The target was ribosome-recycling factor from an unclassified member of the Pelagibacteraceae: MFDINECDNEMKSTITAFSNDLKNIRTGRVSPEILKNIIIDSYGSKMPLPQLSNINNLDNMTLSINIWDGSLTKSIEKNILESNLGATPQTEGNTILLKFPELTAERRKELVKIINETSEKFKVSIRNIRRKYIDLVKDFEKDKILSIDESKKNQENIQKSTDNSISEIDTLAKHKENEILKV

The starting design was a helical minibinder of 93 residues: SELAKYVEERREFLKKELFQLSKDISRFEAAAKTEEQFKKVEMFQAMFEQLRKLAAKILDLAEKGNKAAAEKNLEIFKKMAEQLREMIKEAMQ

Structure prediction before any mutation:
């Protein structure tokens, strides 16, 4: 019996990858949470940045990172740069200041365009998965491995999974777009 | 009918084997990164297509009532399917 679970799993993995790409797009207000998932290699152990520092807002667009172990300061600075957060760290002693640029109306429009372009890229990936499984089912029908009725049922299920996946991508993209354009 | 039951049992067996092989090839393809691995994907897919054609032949023979020829080709199918399964397993190592 054909199990479309694999088709659904591939599409879910694609949506998860899209969701993760969207998380890297900054909204208009900076939060210490943006640094929550930065991992630092400390003494041969990987630790989240909040466990090695105190992170505070100095204002809506500036984060202050007070590092308890000064020997880690350069490693933390490097990881922040590699995270591509859109801010250049300025280090003074055991403190790293991250000043984020304000989002202008023009920059917000640019980010929305990136969201839409990325969204279309992931929709193409979903459609490629659909094509792979539709072709497999049609081949099995031609070989008489699947009956005409079984083939039709499986193709309908693949299309339903496709439609749901594209709708989810649209929902995620619209939600992120609204966050960036928040009036 | 008894012939219909025989054909359906063979169809179900072939369907199950081909779906499992297709799944195994797809998983290897998803993990492939080197040119050598991509060439193995092409080889596995070519062998899979040969198995599909053999399965269609088995079902055609069975539907025509030629059980002896169908069973002979089924034994060939089983050997080729096992060979492909082993090749995929080795390539995953």
């Amino acid at each position: 019996m054909f199990d479309i679970n694999e088709c659904d799993n591939e599409m879910k993995s694609t949506i998860t990858a899209f969701s993760n790409d969207l998380k890297n797009i900054r909204t208009g207000r900076v939060s210490p949470e943006i640094l929550k998932n930065i991992i630092i290699d400390s003494y041969g152990s990987k630790m989240p940045l909040p466990q090695l520092s105190n992170i505070n807002n100095l204002d809506n667009m500036t984060l202050s990172i007070n590092i308890w172990d000064g020997s880690l300061t350069k490693s933390i600075e490097k990881n922040i740069l590699e995270s591509n957060l859109g801010a250049t760290p300025q280090t003074e002693g055991n403190t790293i200041l991250l000043k984020f640029p304000e989002l202008t109306a023009e920059r917000r429009k640019e980010l929305v365009k990136i969201i839409n372009e990325t969204s279309e890229k992931f929709k193409v990936s979903i459609r490629n998965i659909r094509r792979k499984y539709i072709d497999l089912v049609k081949d099995f029908e031609k070989d008489k491995i699947l009956s005409i009725d079984e083939s039709k049922k499986n193709q309908e299920n693949i299309q339903k999974s496709t439609d749901n996946s594209i709708s989810e991508i649209d929902t995620l993209a619209k939600h992120k777009e609204n966050e960036i354009l928040k009036v | 009918s008894e012939l219909a039951k025989y054909v359906e049992e063979r169809r179900e067996f072939l369907k199950k084997e081909l779906f499992q092989l297709s799944k195994d090839i797809s998983r290897f393809e998803a993990a492939a990164k080197t040119e050598e691995q991509f060439k193995k994907v092409e080889m596995f897919q070519a062998m899979f297509e040969q198995l599909r054609k053999l399965a269609a032949k088995i079902l055609d023979l069975a539907e025509k009532g030629n059980k002896a020829a169908a069973e002979k080709n089924l034994e060939i199918f089983k050997k080729m399917a096992e060979q492909l399964r082993e090749m995929i397993k080795e390539a995953m190592q």

The site on the target combined a helical face, carrying K132, L136, D139, F140 and D143, with the loop from K144 to S147 and nearby E150. Beside these lay the target's N-terminal stretch, including F2, I4, E6 and E10. The binder met this surface with its first two helices. All structures and outcomes here were computed, so any effect on binding, however reasonable it sounds, is only a prediction. Each mutant was compared with the reference, meaning the best design up to that point.

We begin with F19L, in the binder's first helix, where the phenylalanine rested against the target's F2 and F140. In silico, this mutant performed about as well as the starting design, which stayed the reference. Leucine kept the contact with F2 but not with F140, suggesting that an aromatic ring was dispensable here.

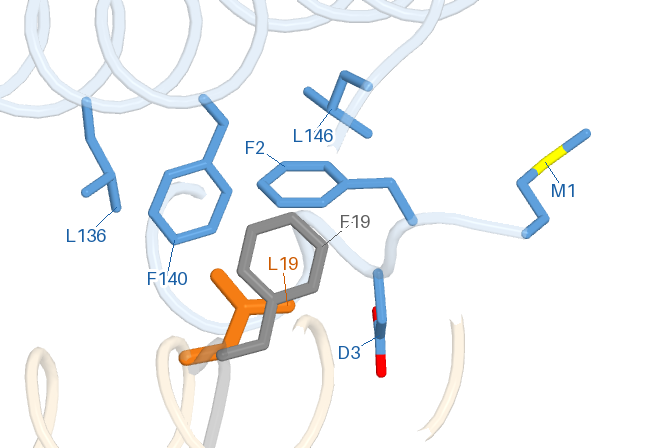
The F19L substitution near the target's F2 and F140, with the old side chain in gray, the new one in orange and target residues in blue. Each close-up shows one of several predicted models, with close polar atoms joined by dashes; the text goes by what most predictions agree on, which may be fewer bonds.

In the second helix, R52H replaced an arginine that lay against the target's D139, F140 and D143 and formed salt bridges with both aspartates. The mutant underperformed badly in silico and was dropped. It could not be placed on the target with confidence. Histidine is shorter and mostly uncharged, so it probably could not bridge the acidic pair.

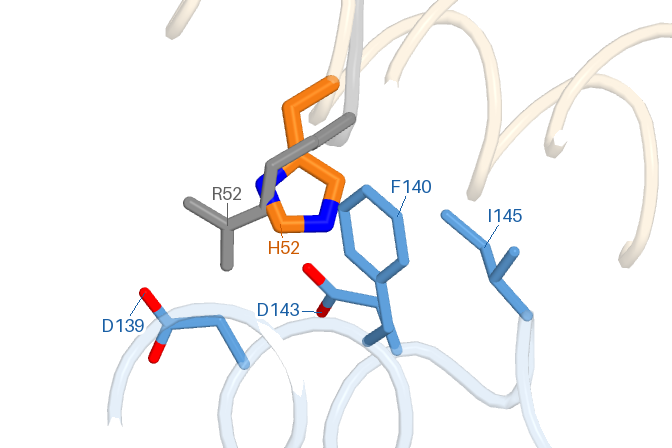
R52H beside the target's D139, F140 and D143.

R11M changed a first-helix arginine that packed against the target's I145 and hydrogen-bonded to the backbone of K144. This mutant fell far below the reference in silico, and no reliable binding arrangement emerged. Methionine offers a long, greasy chain but cannot donate a side-chain hydrogen bond, which suggests that packing alone was insufficient.

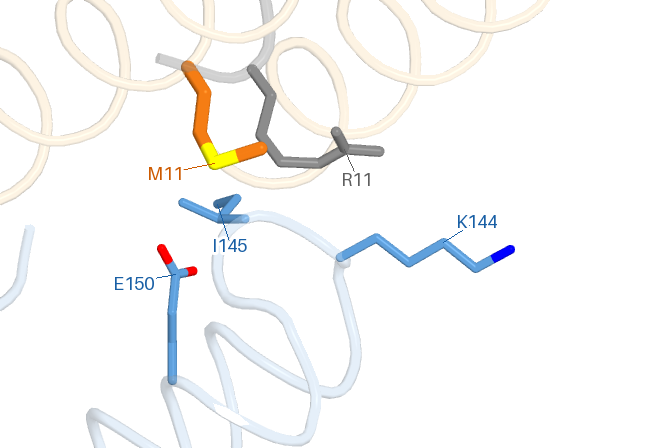
R11M with the target's K144, I145 and E150.

R11E put an acid in place of that same arginine at the target's K144 and I145. It underperformed by a wide margin in silico, again with no dependable model of the complex, so R11 stayed. Glutamate cannot donate to a backbone carbonyl either, and it may also have been repelled by the target's E150.

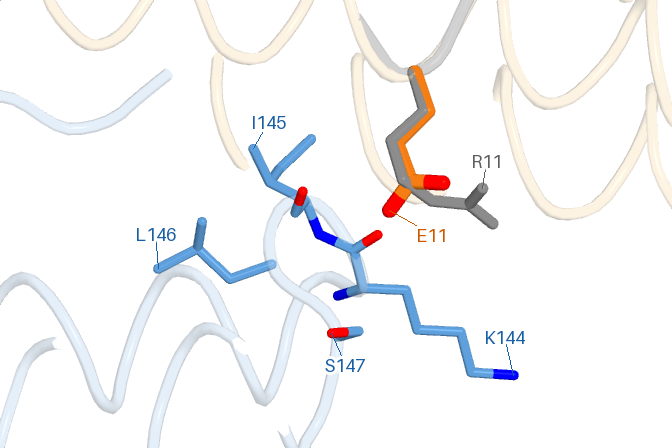
R11E laid onto the earlier design's pose, beside target residues K144 to S147.

Farther along the first helix came A30R, at an alanine with no lasting contact with the target. The mutant outperformed the reference in silico and took its place. The arginine formed salt bridges with the target's E6 and E10, while the binder's F19 picked up a contact with D3. Reaching those acids apparently outweighed the cost of approaching the target's positive K132.

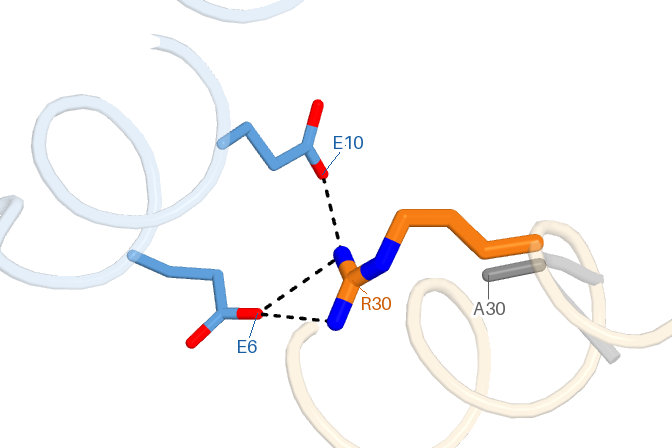
A30R with the target's E6 and E10.

R27L replaced an arginine that had begun in a salt bridge with the target's E6 but now only grazed it. The result in silico was essentially a tie, and the substitution was not kept. Leucine made no steady contact. With R30 engaging E6, the binder's R27 may have had little left to contribute.

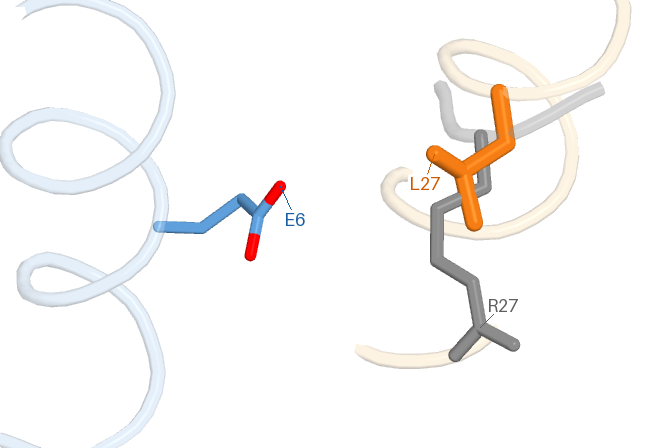
R27L near the target's E6.

With R52L, a hydrophobic side chain replaced the arginine spanning the target's D139, F140 and D143. This mutant heavily underperformed the reference in silico, and its position on the target was uncertain. Leucine might suit F140, but it offers the aspartates nothing, so the missing charge was a likely cause.

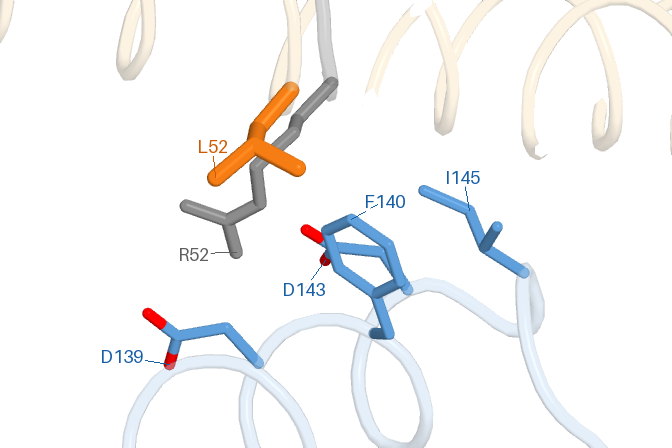
R52L facing the target's D139, F140 and D143.

The next mutant combined E12Q and F19I in the first helix. The binder's E12 sat near the like-charged E150 of the target, while F19 touched the target's F2 and D3. Together the substitutions outperformed the reference in silico, and both were carried forward. Q12 made no steady contact, I19 still touched F2, and the binder's L59 lost its contact with the target's I145. Relief of charge repulsion was a plausible reason, but neither substitution was tested alone, so the credit cannot be assigned.

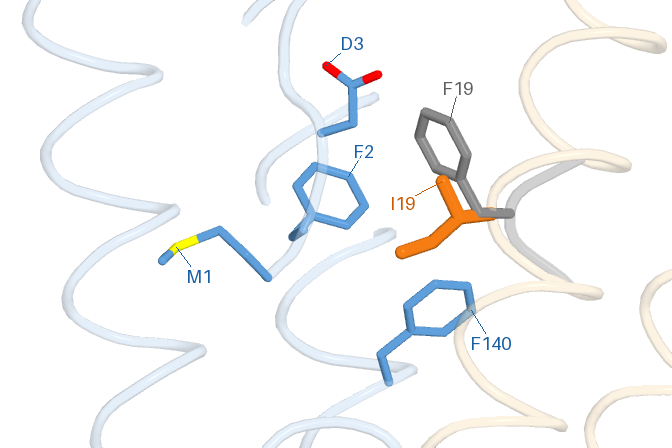
F19I, one substitution of the pair, with the target's F2, D3 and F140.

K15F exchanged a first-helix lysine that lay along the target's I145 and L146 and formed a salt bridge with E150. In silico the mutant outperformed the reference, and it became the new one. The ring nestled among the target's F2, I4, F140, I145 and L146. Around it, the binder's R11 and Q12 gained contact with F2, and I19 moved from F2 to I4, although L18 lost I145 and R30 lost its salt bridge with E6. Filling this hydrophobic pocket seemed to be worth more than the lysine's ion pair.

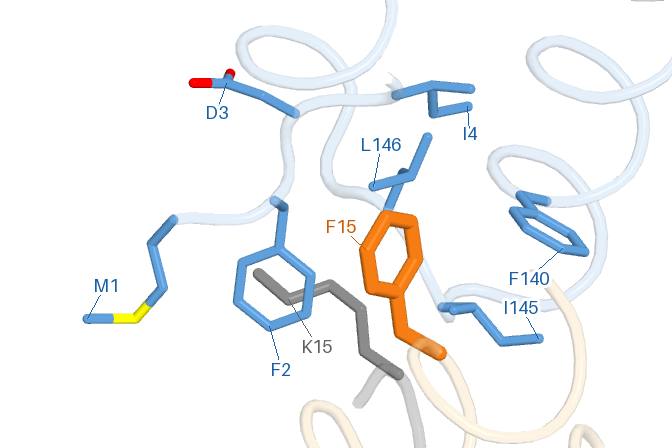
K15F among the target's F2, I4, F140, I145 and L146.

R52E reversed the charge of the binder residue paired with the target's D139 and D143. The mutant severely underperformed in silico and yielded no trustworthy complex. A glutamate there would both remove the salt bridges and face two acids, a likely source of repulsion.

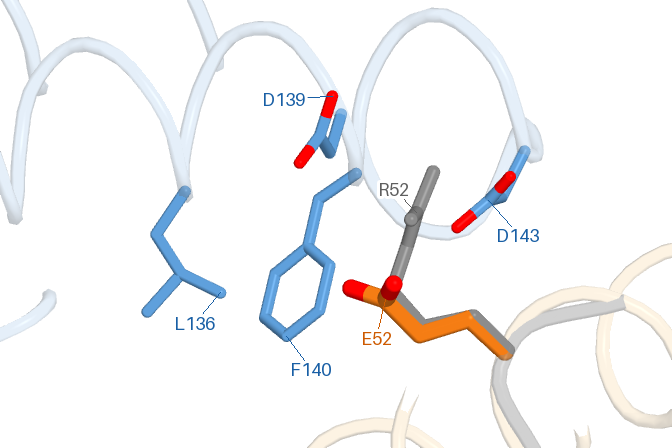
R52E laid onto the earlier design's pose, near the target's D139, F140 and D143.

In the third helix, E86Q neutralized a glutamate that had no regular contact with the target. Performance in silico was about unchanged, and the reference stood. Glutamine made no contact either, as might be expected away from the interface.

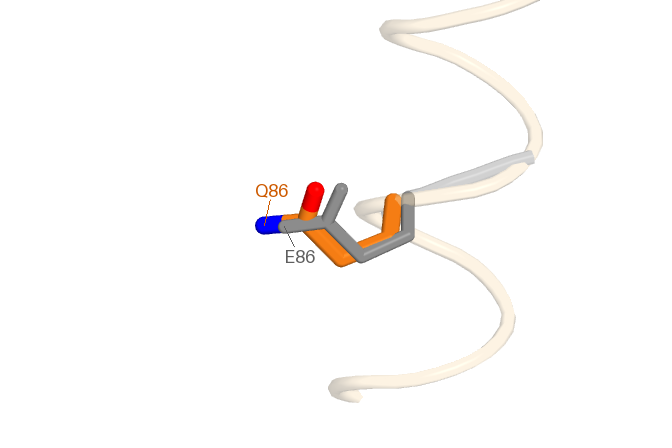
E86Q, with no target residue close enough to be drawn.

E63W introduced a large aromatic in the second helix, where the glutamate only brushed the target's K144. This mutant roughly matched the reference in silico and was set aside. Tryptophan found no stable partner, presumably because this edge of the site offered it no pocket.

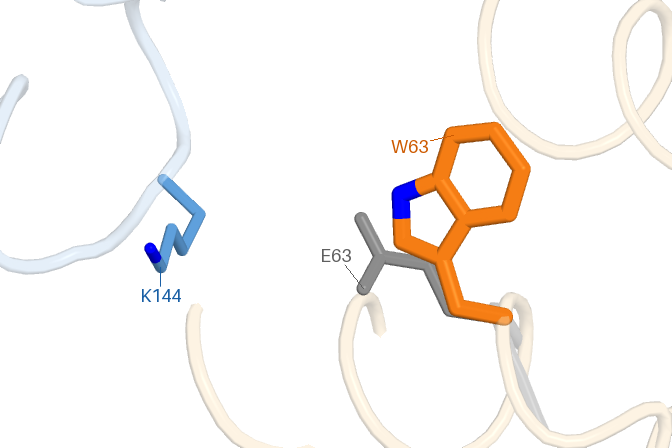
E63W near the target's K144.

Back in the first helix, S26I replaced a serine hydrogen-bonded to the target's K132. It neither outperformed nor underperformed in silico to any clear degree, so the serine stayed. Isoleucine packed against the target's K132 and Y133. The binder also gained contacts elsewhere, including a salt bridge from its E29 to K132, while its I19 lost the target's F140. These gains and losses may have cancelled out.

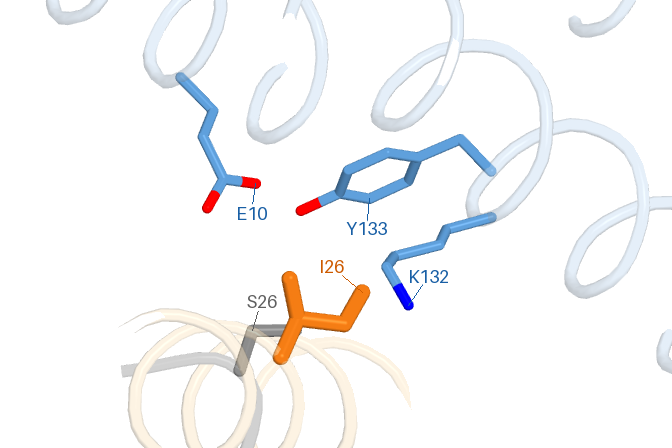
S26I with the target's E10, K132 and Y133.

Another mutant paired I19T with R52A. The binder's I19 had touched the target's I4 and F140, and R52 had held D139 and D143. The pair underperformed drastically in silico, leaving no convincing placement on the target. Losing R52 could have been enough, given its other substitutions, so the effect of threonine remained unknown.

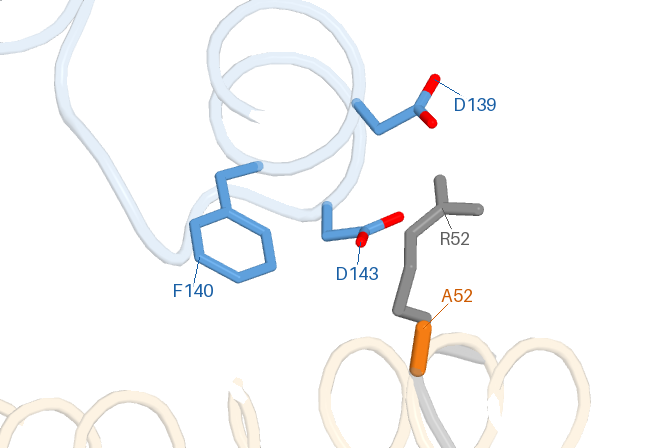
R52A, one substitution of the pair, laid onto the earlier design's pose beside the target's D139, F140 and D143.

I19E, on its own, put a charge where isoleucine met the target's I4 and F140. In silico, the mutant underperformed the reference by a long way. Glutamate hydrogen-bonded to the backbone of the target's D3, but it sat near that residue's negative charge and gave up the hydrophobic packing. Those costs probably explained the result, despite salt bridges gained from the binder's E29 and R30 to the target's K132 and E6, respectively.

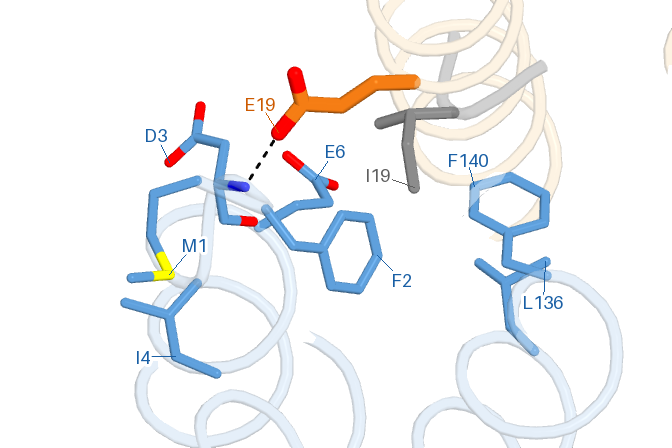
I19E with the target's D3, I4 and F140.

I76L swapped one hydrophobic residue for another at a third-helix position that did not engage the target. The mutant ran about level with the reference in silico and was not adopted. Leucine also stayed clear of the target, and the binder seemed to tolerate either shape.

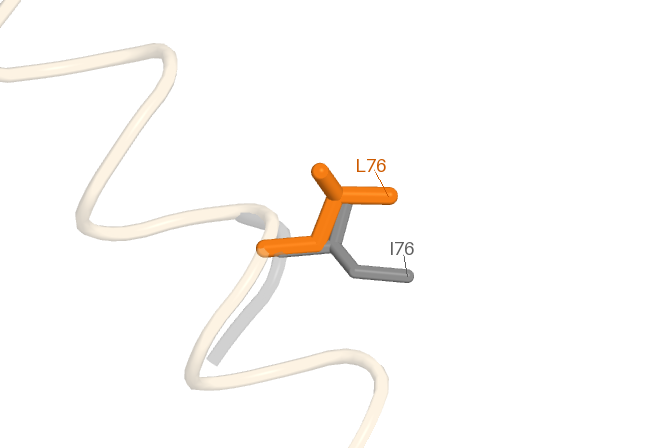
I76L, with no target residue near enough to appear.

I19M placed a longer, unbranched side chain where isoleucine touched the target's I4 and F140. This mutant outperformed the reference in silico and replaced it. Methionine kept both contacts and also reached the target's L136. Its length and flexibility likely let it cover more of the hydrophobic patch.

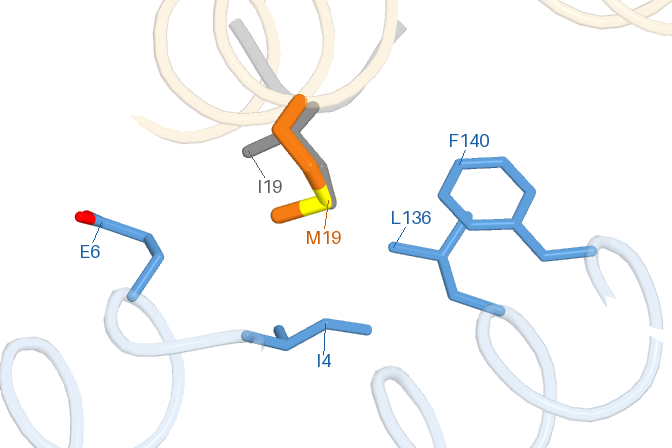
I19M with the target's I4, L136 and F140.

Next door, L18K replaced a leucine resting on the target's F140. The mutant underperformed sharply in silico and was discarded. Lysine touched the target's L136 and formed a salt bridge with D139, but the whole binder shifted. Although some new contacts appeared, the binder's R11 lost its packing on F2, its hydrogen bond to the I145 backbone and its salt bridge with E150. The new ion pair apparently could not repay the loss of that anchor and of the leucine's packing.

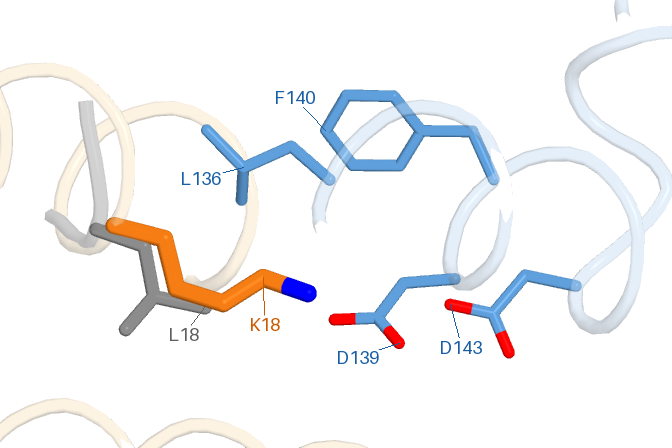
L18K with the old binder laid onto the new pose, beside the target's L136, D139, F140 and D143.

The best design overall was therefore the one that added M19 to Q12, F15 and R30. It far outperformed the starting design in silico, and its interface was predicted with confidence.

Its sequence was: SELAKYVEERRQFLFKELMQLSKDISRFERAAKTEEQFKKVEMFQAMFEQLRKLAAKILDLAEKGNKAAAEKNLEIFKKMAEQLREMIKEAMQ

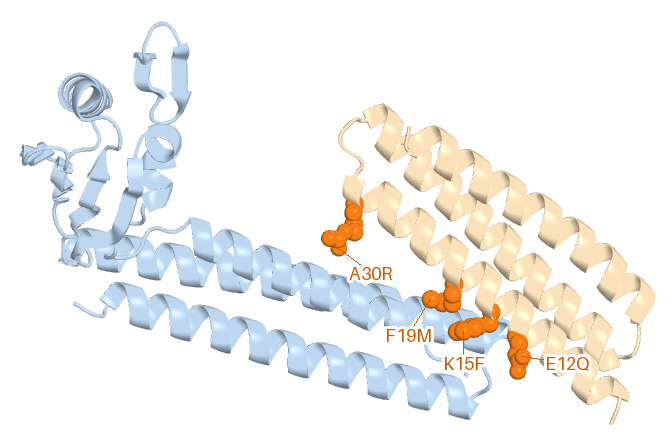
The final complex, with the target in pale blue, the binder in pale orange and the side chains changed by E12Q, K15F, F19M and A30R as orange spheres.

So what did this target want from a binder? The predictions favored a hydrophobic center around the target's F140. That meant an aromatic at binder position 15 to fill the pocket lined by F2, I4, I145 and L146, a leucine at 18, and a long, flexible methionine at 19 reaching I4 and L136. The binder's F48 and L59 added packing on F140 and I145, respectively.

They also favored two arginine anchors, for which no tested replacement worked. The binder's R52 paired with the target's D139 and D143, while R11 bonded to the loop backbone and, in the final model, to E150. Arginine at binder position 30 helped when introduced near the target's E6 and E10, although its salt bridges did not persist in the final model. Neutral glutamine at 12 may have helped too, but it was never tested separately.

The predictions argued against removing either anchor and against putting a charge at binder position 18 or 19, even when it brought a new salt bridge or hydrogen bond. The substitutions tried at the binder's rim, at 26, 27 and 63, and away from the site, at 76 and 86, made little predicted difference.